A phenylalanine stands out from a helix of a YbjN domain-containing protein from Oscillatoriales, in a hydrophobic patch bordered by charged residues and a strand edge. That protein is our target, and our binder is a 78-residue miniprotein. Every structure and outcome here comes from computer prediction, and none is confirmed by experiment.

Target: MAQQSFETFVRNNCAKAGGNIAKLNHREAMLKFIMDSGIEQILYITKYDSILKFSVPSAAVFDSLDKIPHIISSILLTKNAEYKLGEWCLEKIQGKVVYSLMHNVDMNFVDSGYFVNLVSCLVSECDKFDGFLVEAEVGCANLNTLTG

Starting binder: MKRFIDMSGEIAALALFAPLMARAYEEKEEKKGLSEESKKKIAEIRKEVLEAIKKGELKNYDEIEDAFMDRLREKGLL

Here is the predicted structure of the unmutated complex.
């Protein structure tokens, strides 16, 4: 009953949330979601012990911490107090700093309903944020190619 | 493939601030009842402020906020 491997857990829940598995092993999952906006949201799940770390990196990439605009961070922190699930964080990815919408939860507390709700919230809120970035019409970079 | 946007430039952060501020204003007003006509006016203001930022006419967060508030007053939303 509650003895699923991480891999089985992800396989059983990803499609229910409307996603596709791009990478999966015993500790990591990379899930892809095509949003109505046309933006592809990528959600990572990393397992350490019983804890699952969910992360949806936004499109906003910075060279270093000193480039982070304090007012934007303050706005996102204010939104964190309003969300039921999900928290904006600064995450280091491939030598860059990224605003990522994240959440940690014990795998034993995650049934299919919780999984779908959590994942939907994370990708939806991140997609809204990315929509603002696209509207701002700033430069583009592929995260997979942003190596330091 | 998700496209990523280099936000390290000063203009990029200013340009992002405008829609975030506009959305925060909308959320506040939705609690009081916000008409579709008012939403369209706010969307127009957001676009105008964003263009001013891109042209370099608004150079800091205070100027952006002032420009947004001034336009709200002009359209009768304050």
């Amino acid at each position: 009953m509650a003895q699923q491997s991480f891999e089985t857990f992800v396989r059983n829940n990803c499609a229910k949330a409307g996603g596709n598995i791009a990478k999966l092993n015993h500790r990591e999952a990379m899930l892809k979601f095509i949003m109505d906006s046309g933006i592809e949201q990528i959600l990572y799940i990393t397992k350490y012990d019983s804890i699952l770390k969910f992360s949806v990196p936004s499109a906003a990439v910075f060279d270093s911490l000193d480039k982070i605009p304090h007012i934007i961070s303050s706005i996102l922190l204010t939104k964190n107090a309003e969300y039921k699930l999900g928290e904006w964080c600064l995450e280091k990815i491939q030598g860059k700093v990224v605003y990522s919408l994240m959440h940690n939860v014990d795998m034993n507390f995650v049934d299919s309903g919780y999984f779908v709700n959590l994942v939907s919230c994370l990708v939806s809120e991140c997609d809204k944020f990315d929509g603002f970035l696209v509207e701002a019409e700033v430069g583009c970079a592929n995260l997979n190619t942003l190596t330091g | 493939m998700k496209r990523f946007i280099d936000m390290s430039g000063e203009i990029a952060a200013l340009a992002l601030f405008a829609p975030l501020m506009a959305r925060a204003y909308e959320e506040k007003e939705e609690k009081k009842g916000l008409s579709e006509e008012s939403k369209k006016k706010i969307a127009e203001i957001r676009k105008e402020v964003l263009e001013a930022i891109k042209k370099g006419e608004l150079k800091n967060y205070d100027e952006i906020e002032d420009a947004f508030m001034d336009r709200l007053r002009e359209k009768g939303l304050l």

The phenylalanine is target F132. The binder's first helix lies across it, while its N-terminal loop runs along target A59 to V61. Substitutions are always in the binder, and each mutant is compared with the parent sequence, the best design so far.

Problem: Does D6A/S8E/L16M hold on to the target more tightly?

Solution: Seemingly not; its predicted grip is far looser. In the parent, binder D6 lies near target D63, S8 hydrogen-bonds to the D63 backbone, and L16 nestles among target I72, F129, F132 and L133. The mutant has no reliable placement, so we cannot assign blame.

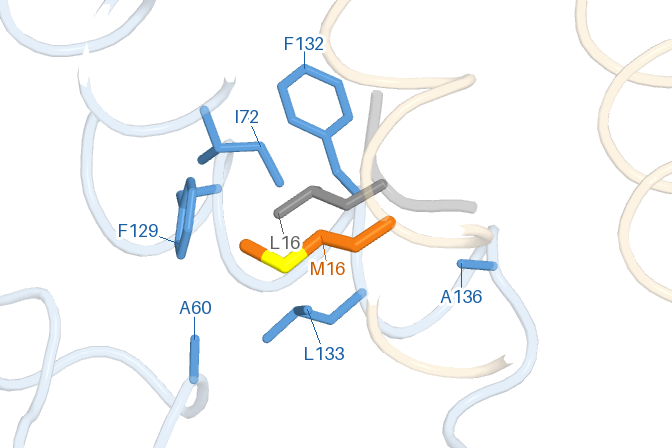
L16M near target I72, F129, F132 and L133, with the old side chain gray, the new one orange and target residues blue. Each close-up shows one of several predicted models, with close polar atoms joined by dashes; some don't hold up in repeat predictions, and the text doesn't count them.

Problem: What does K2E/A12Y/L16Y do to the interaction?

Solution: It loosens it greatly in the prediction, leaving the binding mode uncertain. Binder K2 normally pairs with target D130 and hydrogen-bonds to Q41 and the P57 backbone. Charge reversal may spoil this, or the tyrosines may crowd target V138 and the hydrophobic patch.

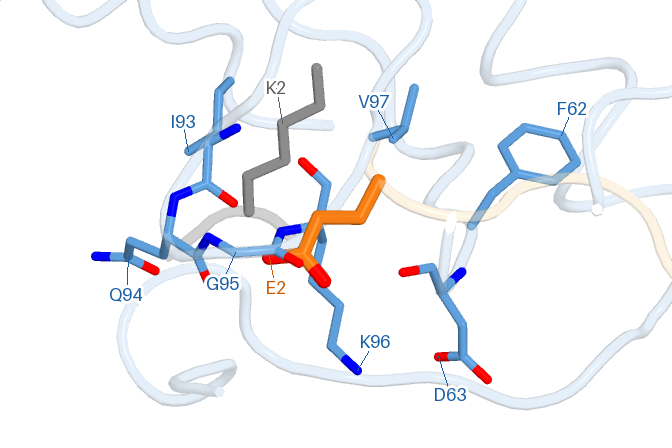
K2E, laid onto the parent's pose, with target F62, D63 and I93 to V97.

Problem: Does F4K/I5F/S8T damage binding?

Solution: It does; predicted binding suffers badly, and no trustworthy pose emerges. The parent's F4 rests on target S58, A59, V61 and L146, and its I5 pairs backbones with A59 and V61. Lysine may suit that largely nonpolar surface poorly, though it is not tested alone.

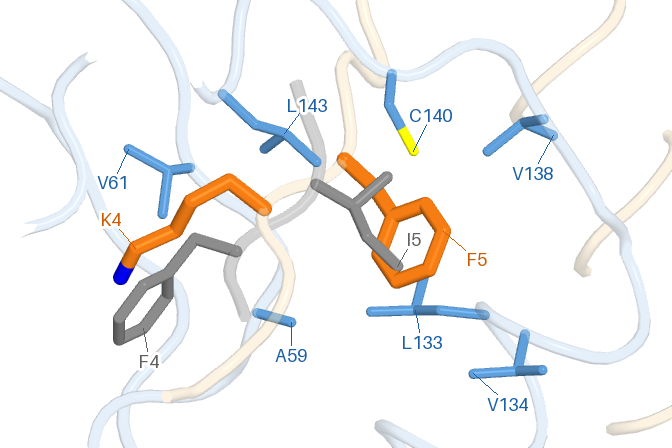
I5F and F4K near target A59, V61 and L133.

Problem: Is D6N better, worse or a tie?

Solution: Far worse, as modelled, with no dependable pose. We might expect that removing a negative charge beside target D63 would help, so the parent's contacts do not explain this.

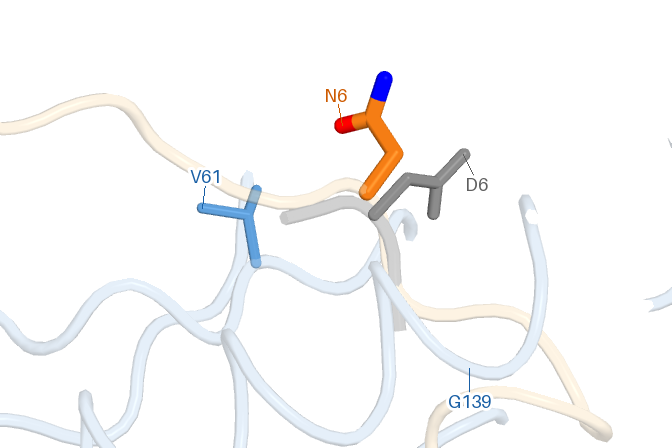
D6N with target V61 and G139.

Problem: Good or bad for binding: M1S/S8N/L20Y?

Solution: Very bad, by prediction, and its placement is unresolved. In the parent, the M1 backbone bonds to target E40, S8 to D63, and L20 sits against target I72, F129 and F132. A larger, more polar tyrosine could fit badly there, but either loop change could contribute.

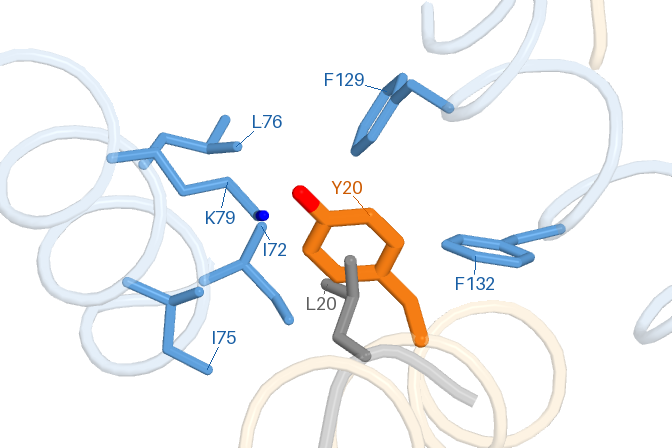
L20Y among target I72, I75, F129 and F132.

Problem: Is P19V deleterious to binding?

Solution: No; it is predicted to be highly advantageous. Proline touches only target F132, whereas valine also reaches E135 and A136. Valine restores a backbone NH too, which may steady the binder's first helix. Binder R3 and D6 gain contacts along target N144 to L146, although binder E27 loses its salt bridge to target K79. This mutant becomes the parent sequence.

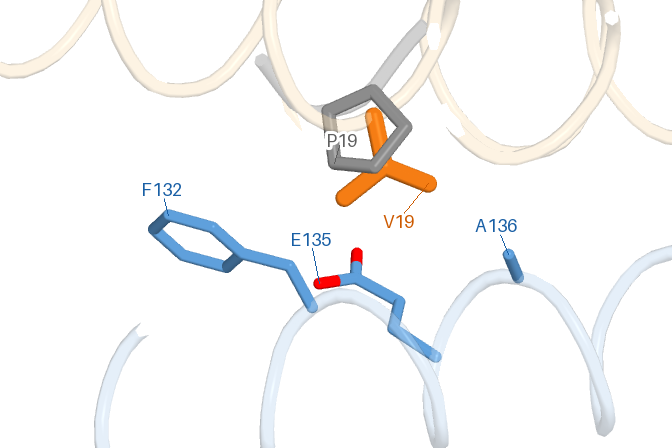
P19V against target F132, E135 and A136.

Problem: Does I5R/A12K/R23G grip the target more tightly?

Solution: Seemingly not; the modelled grip loosens sharply. Binder R5 and K12 both form salt bridges with target E137, but give up the nonpolar contacts with L143. G23 barely reaches target F132 and loses arginine's bridge to E135. The new charge pairs apparently cannot repay these losses.

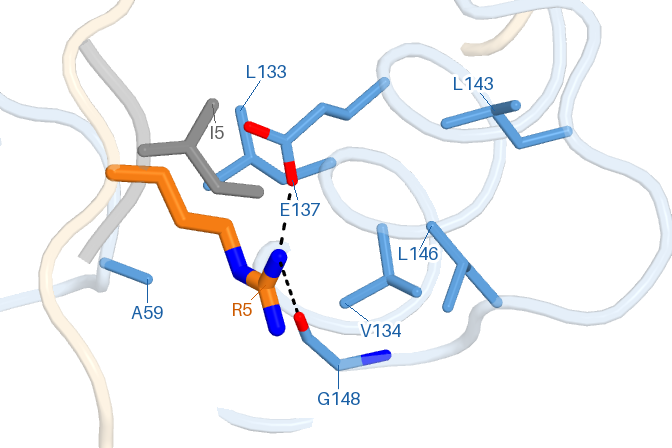
I5R near target L133, E137 and L143.

Problem: How does R3E/L20E/L50N affect the interaction?

Solution: It is predicted to loosen it greatly, and the binder shifts. Binder E3 loses arginine's hydrogen bond to target T145, and N50 moves from target G139 to A136. E20 pairs with target K79 but abandons I72, I75 and F132, plausibly a poor exchange for leucine's hydrophobic packing.

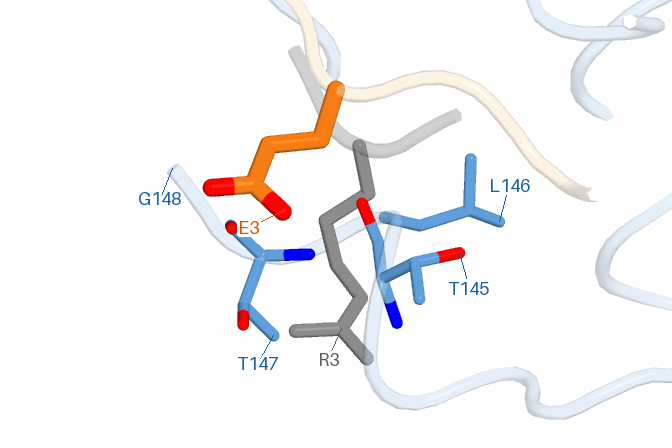
R3E beside target T145 to G148.

Problem: Is binding harmed by R23K/K54L/Y61F?

Solution: It is; computed binding suffers heavily. Binder L54 adds a contact with target L143, and F61 one with P69, while K23 keeps target F132 but drops the E135 bridge. Further off, binder R3 and F4 lose hydrogen bonds to target T145 and L146, which may outweigh the added packing.

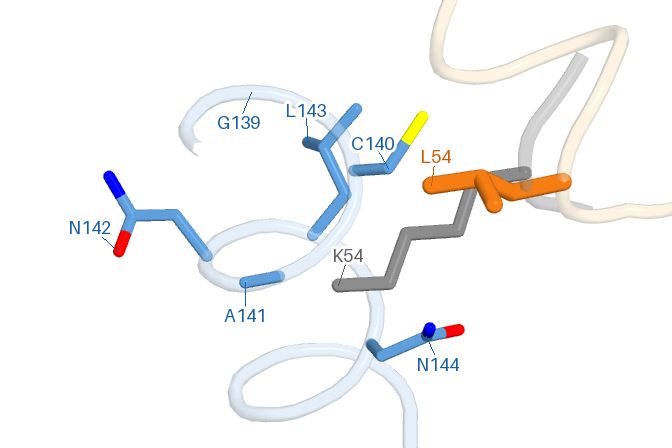
K54L near target C140 and L143.

Problem: Better, worse or a tie: I5F/G9N/R46K?

Solution: Better, as predicted. Binder F5 keeps its backbone pairing and its contact with target L133, and trades L143 for packing against A59, E137 and T145. N9 grazes target N142, and K46 preserves the bridge to E135, though binder R23 loses its own. The ring's broader reach is a plausible cause, but it is not isolated, and I5F also belongs to an earlier, far worse mutant. All three substitutions enter the parent sequence.

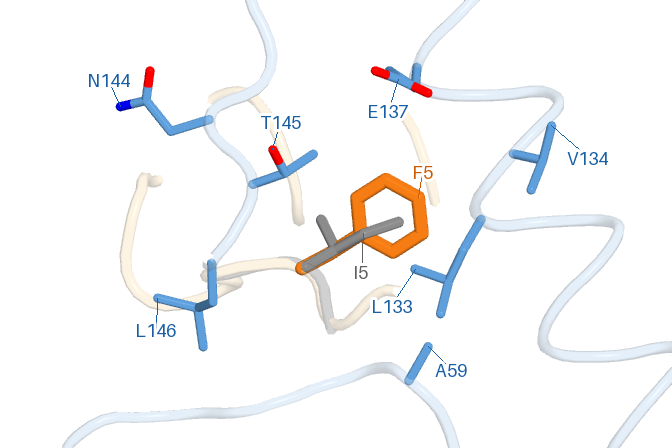
I5F among target A59, L133, E137 and T145.

Problem: Is A15I good or bad for binding?

Solution: Very bad, in the model. Alanine fits against target A136 and C140, while isoleucine retains only A136. Binder F4, F5 and D6 also lose contacts along target N144 to L146. The extra bulk seems to displace the target's C-terminal segment.

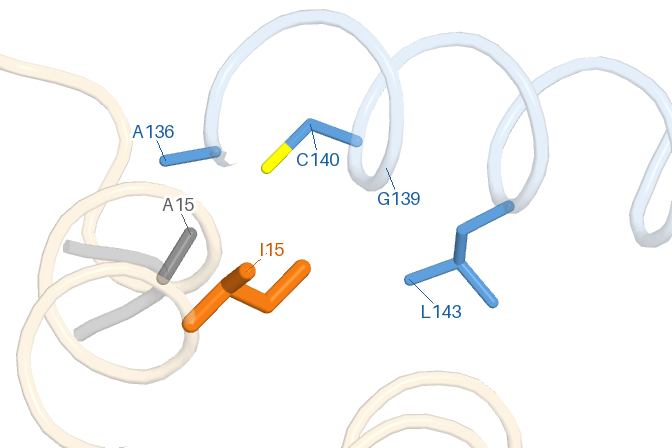
A15I beside target A136 and C140.

Problem: Is R3N/A15F/L16M deleterious?

Solution: Yes, strongly so in the prediction. Binder M16 keeps all of leucine's partners, but N3 loses arginine's present salt bridge to target E137. F15 loses target C140, and the same C-terminal contacts vanish as with A15I, again suggesting little room at position 15.

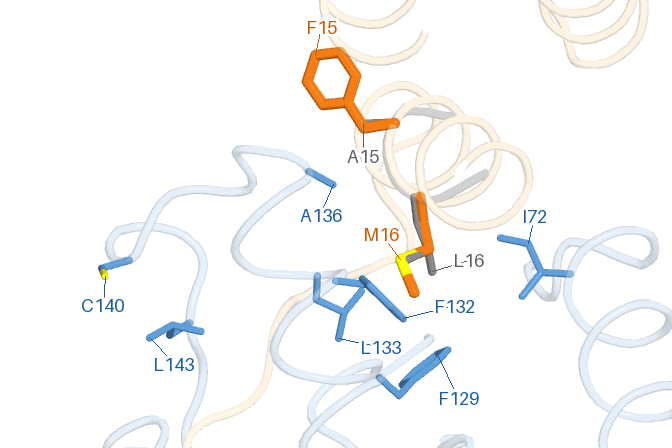
L16M and A15F near target F132, L133, A136 and C140.

Problem: Does R3Q/D6V/E27K hold on more tightly?

Solution: Seemingly not; its expected grip is much weaker. Binder Q3 loses the bridge to target E137, and V6 loses aspartate's contacts with N144 and L146. Binder E27 pairs with target K79 in this parent, so K27 turns attraction into likely repulsion. Any of these could matter.

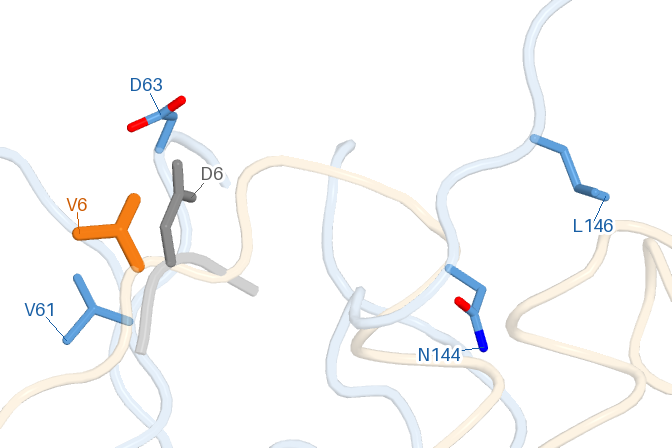
D6V with target V61, D63, N144 and L146.

Problem: What does K2F/L16Y/Y61V do to the interaction?

Solution: It loosens it drastically, by prediction, and no credible pose remains. Phenylalanine cannot supply binder K2's salt bridge, tyrosine brings a hydroxyl to L16's oily site, and valine is much shorter than Y61, which touches target P69 and I71. Both L16Y mutants fare badly, but both also replace K2.

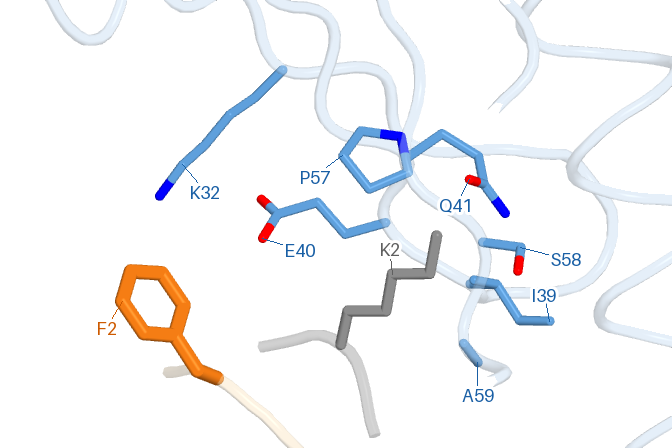
K2F, laid onto the parent's pose, near target Q41, P57, S58 and A59.

Problem: Does N9D damage binding?

Solution: It doesn't; predicted binding is about the same. Asparagine only brushes target N142, and aspartate has no lasting partner, so this position seems peripheral. The parent sequence stays.

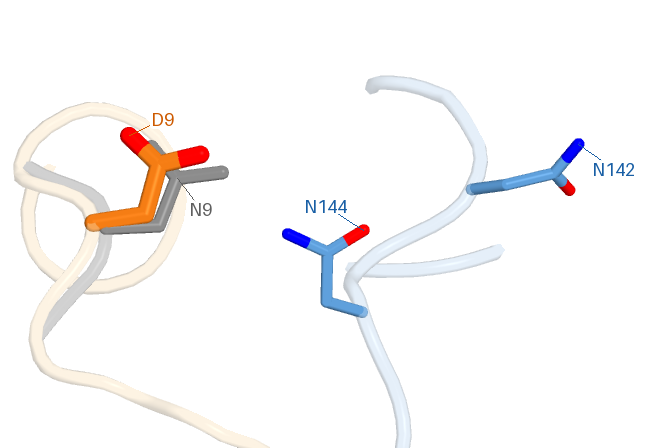
N9D near target N142 and N144.

Problem: Would you call M7F better, worse or a tie?

Solution: Worse, as computed. Binder M7 lies against target A60, V61, F62 and L133. Phenylalanine keeps the backbone pairing with V61 but packs against only F62 and L133, and the neighbouring binder residues lose contacts along target N144 to L146. A flexible chain probably fits here better than a rigid ring.

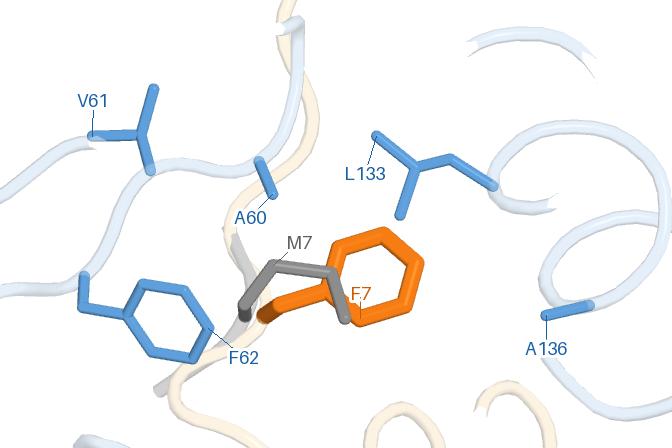
M7F among target A60, V61, F62 and L133.

Problem: Good or bad for binding: A13V?

Solution: Neither; the prediction hardly moves. Valine touches target P69 as alanine does, while binder Y61 loses that contact. There seems to be room here but little to gain, and the parent sequence stays.

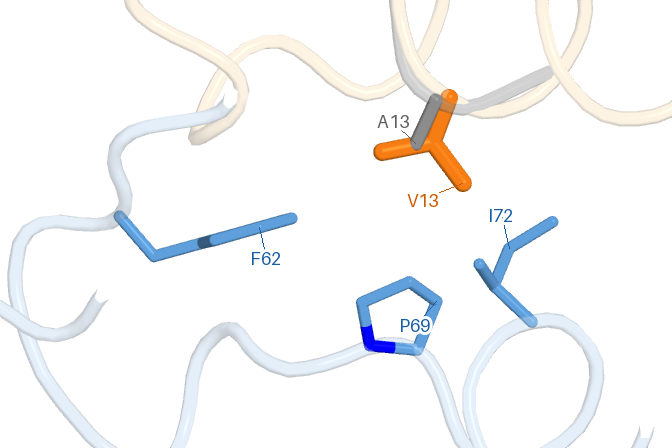
A13V near target F62, P69 and I72.

The best design overall carries I5F/G9N/P19V/R46K. It is predicted to bind far better than the start, with a confidently modelled interface.

Final binder: MKRFFDMSNEIAALALFAVLMARAYEEKEEKKGLSEESKKKIAEIKKEVLEAIKKGELKNYDEIEDAFMDRLREKGLL

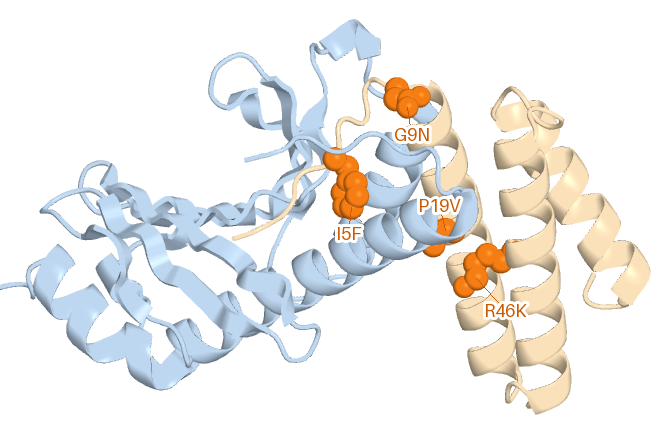
The final complex, target pale blue and binder pale orange, with side chains that differ from the start as orange spheres.

What, then, does this target want? The predictions favor a hydrophobic helix face, with binder L16, F17 and L20 covering target I71, I72, I75, F129, F132 and L133. They favor valine over proline at binder position 19, the clearest single gain, and a small alanine at 15, facing target A136 and C140.

They also favor an extended binder loop that pairs backbones with target A59 and V61 on one side and N144 and L146 on the other, with phenylalanines at 4 and 5, aspartate at 6 and flexible methionine at 7. Around the rim, binder K2, R3, E27 and K46 complement target D130, E137, K79 and E135, though none is tested alone. Binder positions 9 and 13 tolerate the modest changes tried.

The predictions argue against bulk at 15, a ring at 7, and asparagine at 6 in the starting design. Less certainly, they discourage reversing the rim charges or trading hydrophobic packing for new salt bridges. Many of the poorer mutants lose their hold on the target's C-terminal segment, so those contacts are worth checking after any substitution.